The target is a UspA domain-containing protein from Oscillatoria.

Target sequence: MAEILLVLTNPYGYEKALHLAFEEAKQADSLFRVTFIIDPEALDDLMRDLGENGWLGIGSRRSLQISMMEGYRALATDILEEVTRRAVSLGIAVKTEVNEEGIRSYLSGLGTPGPEKIFVSGSHALGPLIQTLDCPLEWLPED

Starting nanobody, numbered sequentially rather than by an antibody scheme: EVQLVESGGGVVQPGGSLRLSCVASRINFRLFIAAWYRQTPGNQRDWLATILPDGITYYADSVKGRFTVSRDNAKNTVYLQMNSLRPEDTALYYCRDLYSNYWGQGTLVTVSS

The two are predicted to dock like this:
Amino acid sequence: MAEILLVLTNPYGYEKALHLAFEEAKQADSLFRVTFIIDPEALDDLMRDLGENGWLGIGSRRSLQISMMEGYRALATDILEEVTRRAVSLGIAVKTEVNEEGIRSYLSGLGTPGPEKIFVSGSHALGPLIQTLDCPLEWLPED
Amino acid sequence: EVQLVESGGGVVQPGGSLRLSCVASRINFRLFIAAWYRQTPGNQRDWLATILPDGITYYADSVKGRFTVSRDNAKNTVYLQMNSLRPEDTALYYCRDLYSNYWGQGTLVTVSS
């Protein structure tokens, strides 16, 4: 059975991508998979910025990072539960997961042949990274 | 989409106080980690303070002891209480969601005689 993959990275910006992916999954009668990626490098970059520009000490940065990771996981869970509810209402079979390895590692591990269609949603800031991926995907930026 | 609206800015004399508010909507406030930043013309936004959902706070050294961040979960609101204000605190103050790139429009604080 062919598979459609939707990759989410922004917990507050994905509605356009989800809509398009649902439409594609319905038309294709495909297995639909949604993965929320928590990007460890982006979180590291934020902690570095707070330390360098805000004078936040190393211990406090570690505590904040741990709390943010826990919050990301909780946000991802809430989002994927909502995606599942919407999929059920549309008659779409869906599998969901949370990935903490980052988008390049995740997409590289999909193998060949991979999903029939890959949608990636995220902040416009990810655009440069997305353009470096050697993977046929549809990039749907949404801030 | 996330919407953050700051208010409470204004003109105040040195040594005075102001309380800023940030009302958040279309956000999971239970998980909201809010940060306050400020910006002067021609400069990067400077982080000031962060508050976690459980009320734990972090402060930049430049404002520690003078500024207090707090939250009211029933009103989906985060506050920045600013005391002992100095002319150097004159800036546009922003509320930010640390999980995303969403920022408020800012509220202006002017400290002058």

Every structure and outcome here is computed, with each verdict coming from a model's score and not from an experiment.

What happens when the binder's Arg30, in CDR1, is mutated to Glu?

Prediction: The design ranks lower than the starting nanobody, which remains the template for further mutations. Arg30 forms a salt bridge with Asp78 on a target helix, whereas the mutant cannot be placed on the target with confidence. Glu would set one negative charge against another, so repulsion is a likely cause.

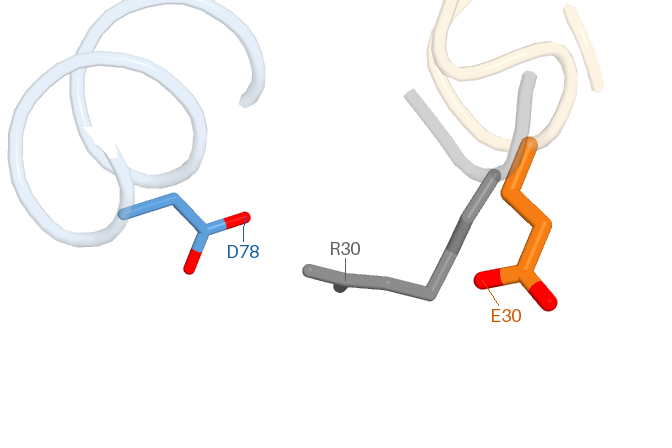
Arg30 to Glu beside the target's Asp78, with the old side chain in gray, the new one in orange and target residues in blue. Here and below, any dashes link polar atoms that lie close in one sampled model; the text goes by what most predictions agree on, which may be fewer bonds.

How does Arg26 to Ile, also in CDR1, fare?

Prediction: Predicted affinity decreases sharply. Arg26 only grazes the target's Tyr12, yet replacing this long, charged side chain with a branched hydrophobic one leaves no reliable model of the complex. So slight a contact does not explain the loss.

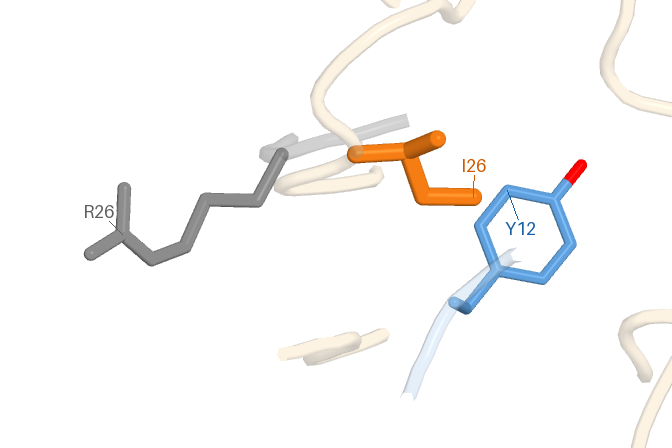
Arg26 to Ile, with the target's Tyr12.

What about reversing the charge there, with Arg26 to Asp?

Prediction: This mutation is predicted to impair binding severely, and the binder's placement is again uncertain. Since both a hydrophobic and an acidic replacement fare badly, Arg26 may contribute through its positive charge or by shaping CDR1. It stays in the template.

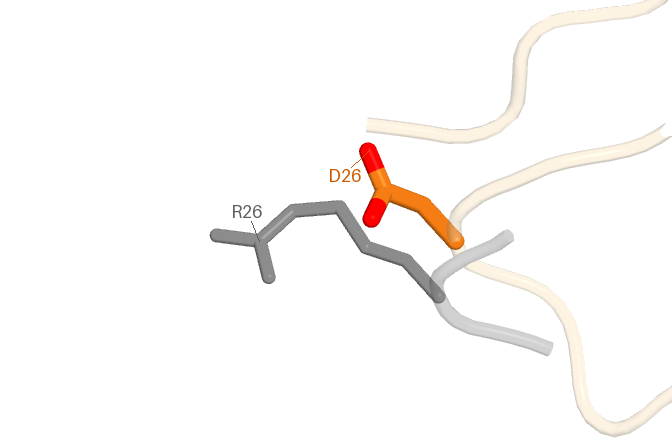
Arg26 to Asp, with no target residue near enough to be drawn.

In CDR3, what does Tyr99 to Asn do?

Prediction: The design is far inferior by the score. Tyr99 lies against Met68, Gly71, Tyr72 and Leu75 on a target helix. Its side chain hydrogen bonds to the backbone of Met68, and its own backbone to Tyr72. The Asn variant has no dependable binding mode, plausibly because a short polar amide cannot cover this largely hydrophobic patch.

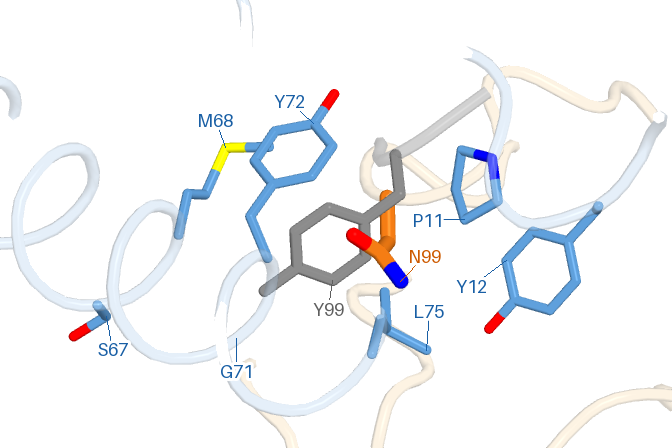
Tyr99 to Asn, laid onto the template's pose, with target residues including Met68, Gly71, Tyr72 and Leu75.

What is the effect of Asn28 to Gln, which lengthens a CDR1 amide by one carbon?

Prediction: The ranking is about the same, and the template keeps Asn28. Asn hydrogen bonds to the target's Asp78. Gln instead rests against Asp78 and Leu75, while its backbone hydrogen bonds to the target's Tyr12. The two arrangements appear to be a roughly even trade.

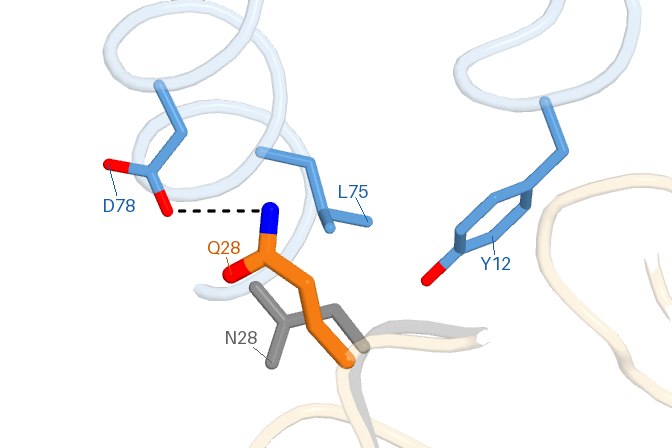
Asn28 to Gln, with the target's Tyr12, Leu75 and Asp78.

How does Leu52 to Ile, in CDR2, compare?

Prediction: Predicted affinity increases, and this design becomes the template. Both isomers sit against the target's Ser67, so the visible differences lie elsewhere. The binder's Thr50 now meets the target's Leu64, and the binder's Asp61 touches Trp55 and forms a backbone-to-backbone hydrogen bond with Gly54. Meanwhile, the binder's Tyr102 loses its hydrogen bond to the backbone of Asp143. Ile branches closer to the main chain than Leu, which may subtly adjust how this face of the nanobody settles.

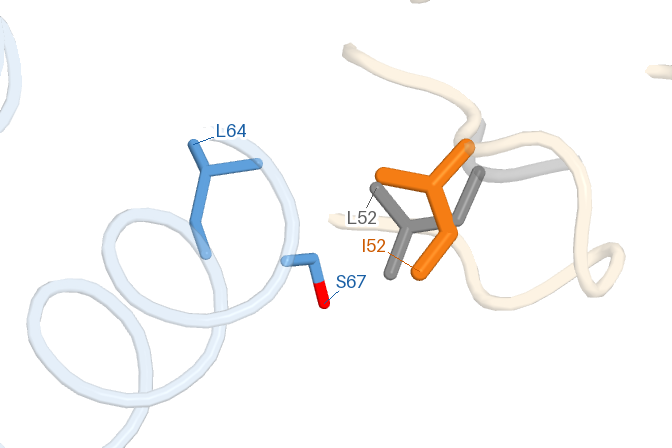
Leu52 to Ile, with the target's Leu64 and Ser67.

With Ile52 in place, what comes of Tyr99 to Gln?

Prediction: The design ranks lower, so Tyr99 stays. Gln keeps the backbone hydrogen bond to the target's Tyr72 and still lies against Tyr72 and Leu75, but it gives up the contacts with Met68 and Gly71. The penalty is milder than with Asn, perhaps because the extra methylene supplies some of the nonpolar surface this patch seems to need.

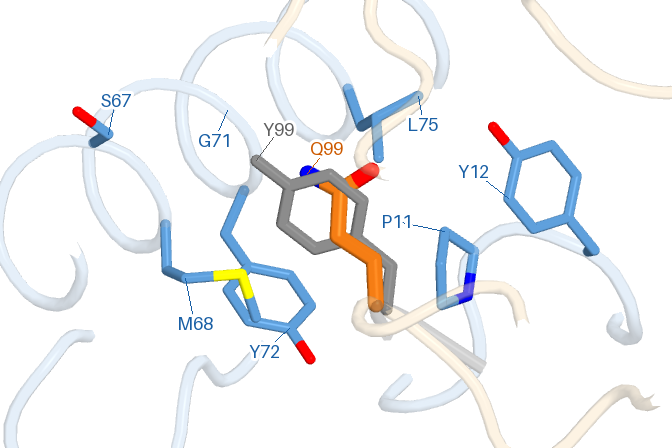
Tyr99 to Gln, with target residues including Met68, Gly71, Tyr72 and Leu75.

What if CDR3 takes on another ring, through Asp97 to Tyr?

Prediction: A large decrease in predicted affinity follows. Asp97 has only a glancing contact with the target's Tyr12, and the mutant yields no trustworthy complex. The contacts offer little explanation, though a bulky ring in place of a small acid could distort the loop.

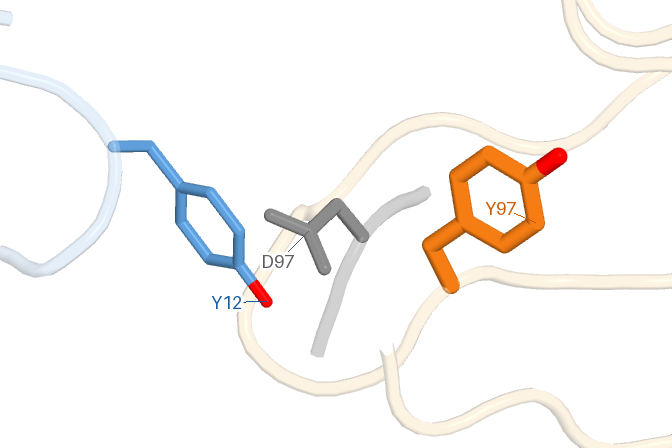
Asp97 to Tyr, with the target's Tyr12.

And the same ring one position earlier, Arg96 to Tyr?

Prediction: This design is inferior by the score and is set aside. Arg96 just brushes the target's Leu46, while Tyr finds no consistent partner. Farther away, the binder's Trp47, Ala60 and Asp61 lose their contacts with the target's Gly54, although Ala60 picks up the target's Trp55 and the binder's Tyr99 picks up Tyr12. The cost may therefore be indirect, arising from how the framework meets the target's loop.

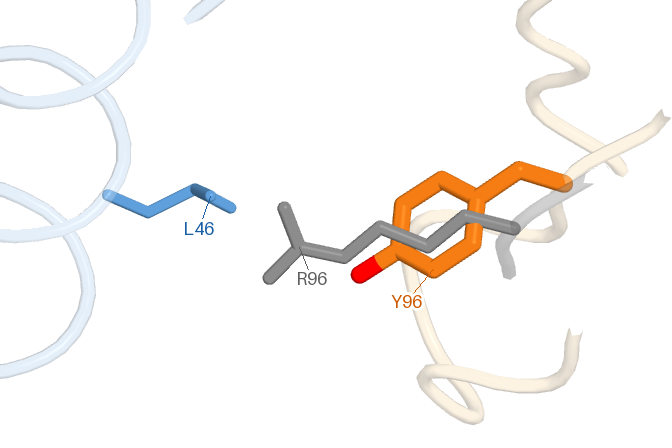
Arg96 to Tyr, with the target's Leu46.

How does CDR3 respond to Leu98 to Phe?

Prediction: The mutation is predicted to impair binding greatly. Leu98 nestles against the target's Met68, and with Phe the model no longer finds a convincing placement. Both residues are hydrophobic, so shape is the likelier issue: a broad, rigid ring may not fit where Leu does.

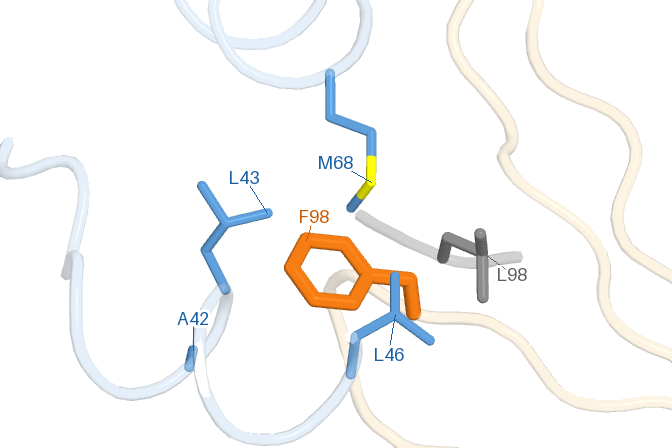
Leu98 to Phe, with the target's Ala42, Leu43, Leu46 and Met68.

Back in CDR2, what follows from Tyr58 to Thr?

Prediction: The design ranks far below the template. Tyr58 spans the target's Leu56, Ser60 and Leu64 and hydrogen bonds to Ser63, whereas Thr reaches only Ser60. The binder's Ala60 and Asp61 also lose their hold on the target's Gly54 and Trp55 stretch, though its Trp47 gains contact with Trp55. Thr retains a hydroxyl but is probably too short to bridge the two leucines.

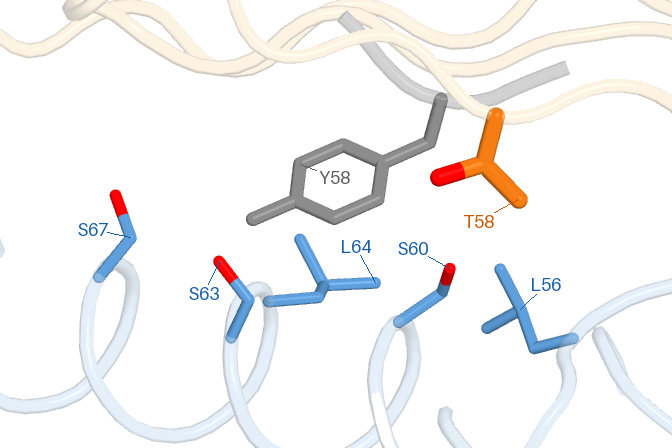
Tyr58 to Thr, with the target's Leu56, Ser60, Ser63, Leu64 and Ser67.

Where does Ser100 to Phe, in CDR3, rank?

Prediction: It ranks higher, and Phe100 joins Ile52 in the template. Ser100 scarcely reaches the target's Asn10 and Tyr12. Phe fits against Asn10 and Pro11 in a target loop and against Tyr72 and Leu75 on the helix, apparently filling space that Ser leaves open.

Elsewhere, the binder's Asn28 gains contact with Leu75, its Arg30 regains the salt bridge to Asp78, and its Gln44 hydrogen bonds to Asn53. In exchange, the binder's Trp47 and Ala60 part from Gly54, and its Thr50 from Leu64.

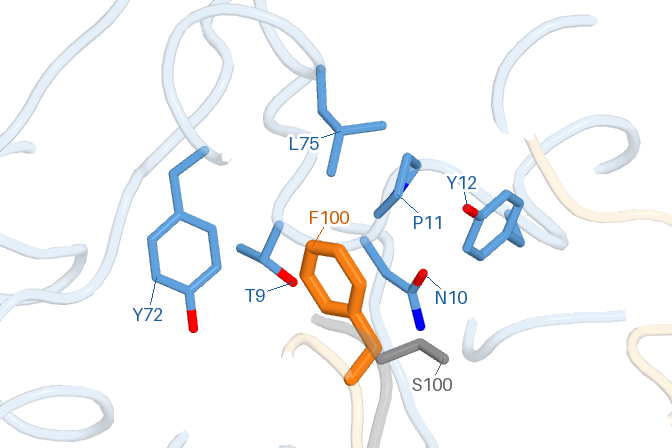
Ser100 to Phe, with target residues including Asn10, Pro11, Tyr72 and Leu75.

Next to that new ring, what does Tyr99 to Gly do?

Prediction: Predicted affinity decreases steeply. In this template, Tyr99 covers the target's Met68, Gly71, Tyr72 and Leu75 and hydrogen bonds to the helix backbone. Gly manages only a faint contact with the target's Leu46, and the nanobody shifts position. Its Leu31 moves from Ala74 to Gly71 and Tyr72, its Ile33 meets Leu64, and its Arg30 salt bridge and Gln44 hydrogen bond disappear. Removing the side chain probably leaves a gap and loosens CDR3.

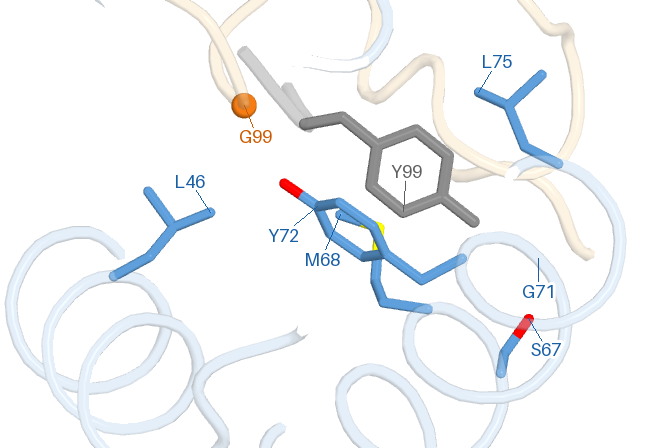
Tyr99 to Gly, with target residues including Leu46, Met68, Gly71 and Tyr72.

What about Tyr99 to Leu?

Prediction: This mutation is predicted to improve binding, and it is carried forward with Ile52 and Phe100. Leu keeps the contacts with the target's Met68, Gly71 and Tyr72, as well as the backbone hydrogen bond to Tyr72. It gives up Leu75 and the side-chain hydrogen bonds, while the binder's Phe100 now also reaches the target's Phe36.

Taken with Asn, Gln and Gly, this suggests that position 99 needs well-fitting hydrophobic bulk more than a ring or a hydroxyl. Leu is tested only beside Phe100, however, so its advantage may depend on that neighbor.

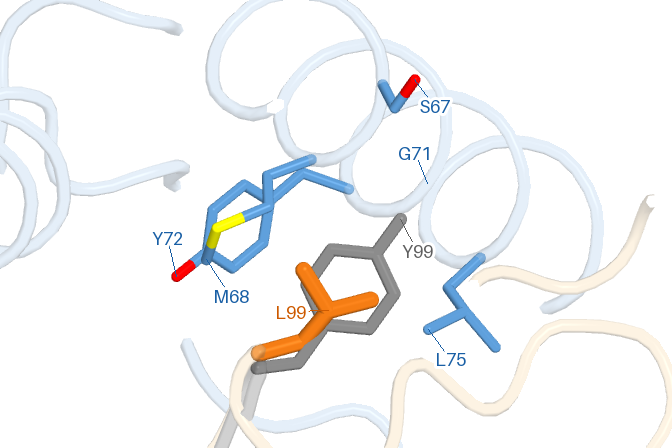
Tyr99 to Leu, with the target's Ser67, Met68, Gly71, Tyr72 and Leu75.

What happens when Tyr58 to Phe removes a hydroxyl from CDR2?

Prediction: Predicted affinity is essentially unchanged, and the template keeps Tyr58. Phe loses the hydrogen bond to the target's Ser63 but still lies across Leu56, Ser60, Ser63 and Leu64. Alongside the Thr result, this points to the ring as the part that matters.

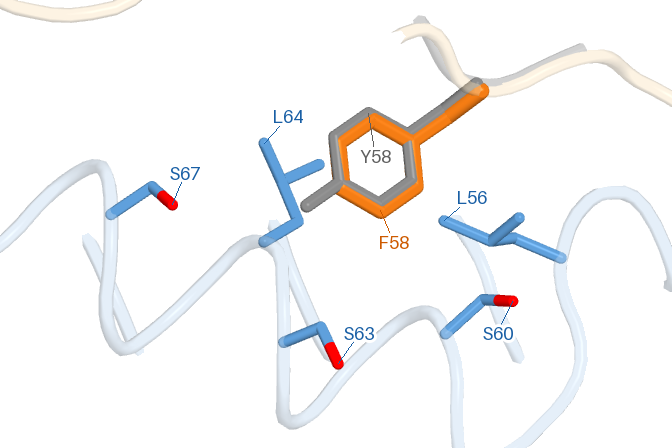
Tyr58 to Phe, with the target's Leu56, Ser60, Ser63, Leu64 and Ser67.

At the end of CDR3, how does Tyr102 to Thr fare?

Prediction: By the score, it is far inferior. In the template, Tyr102 leans on the target's Tyr12 and hydrogen bonds to Asn10 and Glu142. Thr makes no lasting contact with the target, and the binder's Phe100 loses touch with Phe36. The long aromatic side chain seems to provide both a packing surface and the reach to deliver a hydroxyl to these loops.

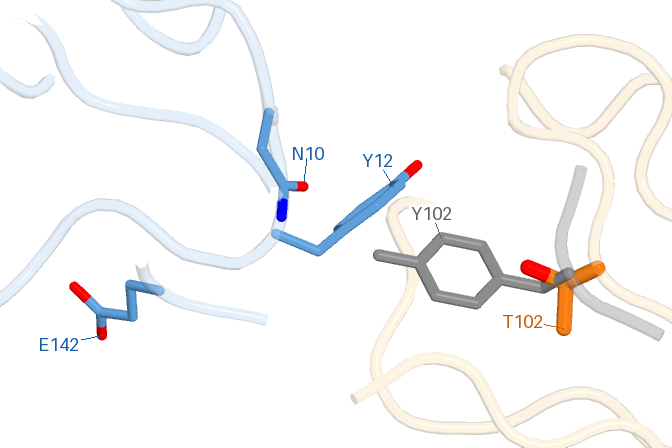
Tyr102 to Thr, with the target's Asn10, Tyr12 and Glu142.

What does Ile27 to Met do in CDR1?

Prediction: The design ranks about level with the template, so Ile27 is retained. Either side chain rests on the target's Tyr12, and an added contact between the binder's Gln44 and the target's Trp55 brings no clear benefit. The site appears to accept either a branched or a flexible hydrophobic residue.

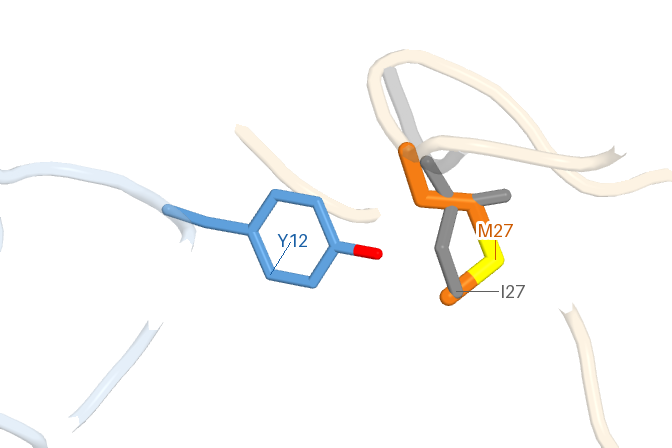
Ile27 to Met, with the target's Tyr12.

The best design overall combines Leu52 to Ile, Ser100 to Phe and Tyr99 to Leu. It ranks far higher than the starting nanobody, and its interface is predicted with confidence.

Final sequence: EVQLVESGGGVVQPGGSLRLSCVASRINFRLFIAAWYRQTPGNQRDWLATIIPDGITYYADSVKGRFTVSRDNAKNTVYLQMNSLRPEDTALYYCRDLLFNYWGQGTLVTVSS

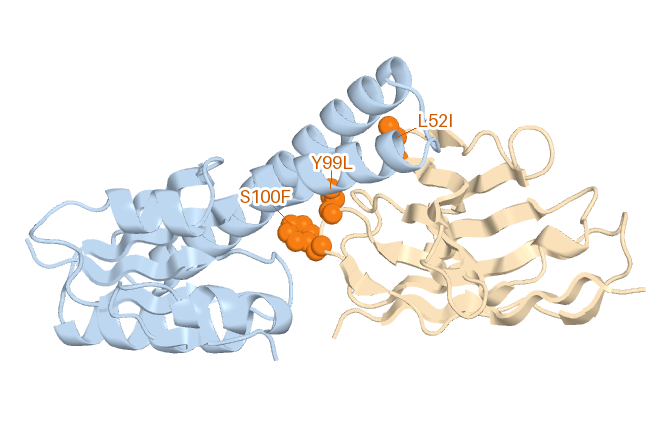
The whole final complex, with the target in pale blue, the binder in pale orange and the side chains that differ from the start as orange spheres.

Against this target, the predictions favor a hydrophobic CDR3 whose side chains match the space available. The binder's Leu98 meets the target's Leu46 and Met68, its Leu99 covers Met68, Gly71 and Tyr72, and its Phe100 links that helix to Asn10, Pro11 and Phe36. The binder's Tyr102 adds hydrogen bonds to Asn10 and Glu142, and joins Val2 and a hydrophobic residue at 27 around the target's Tyr12. In CDR2, the predictions favor Ile over Leu at 52 and an aromatic ring at 58, with or without a hydroxyl. The framework's Trp47 also sits against the target's Leu50, Trp55 and Leu56, though no mutation tests its importance.

The modelled results argue against Gly or polar amides at binder position 99, Thr in place of the rings at 58 and 102, and the aromatic replacements tried at 96, 97 and 98. They also favor keeping an acidic residue out of position 30, near the target's Asp78, and preserving the binder's Arg26 and Asp97, which are costly to replace even though they hardly touch the target.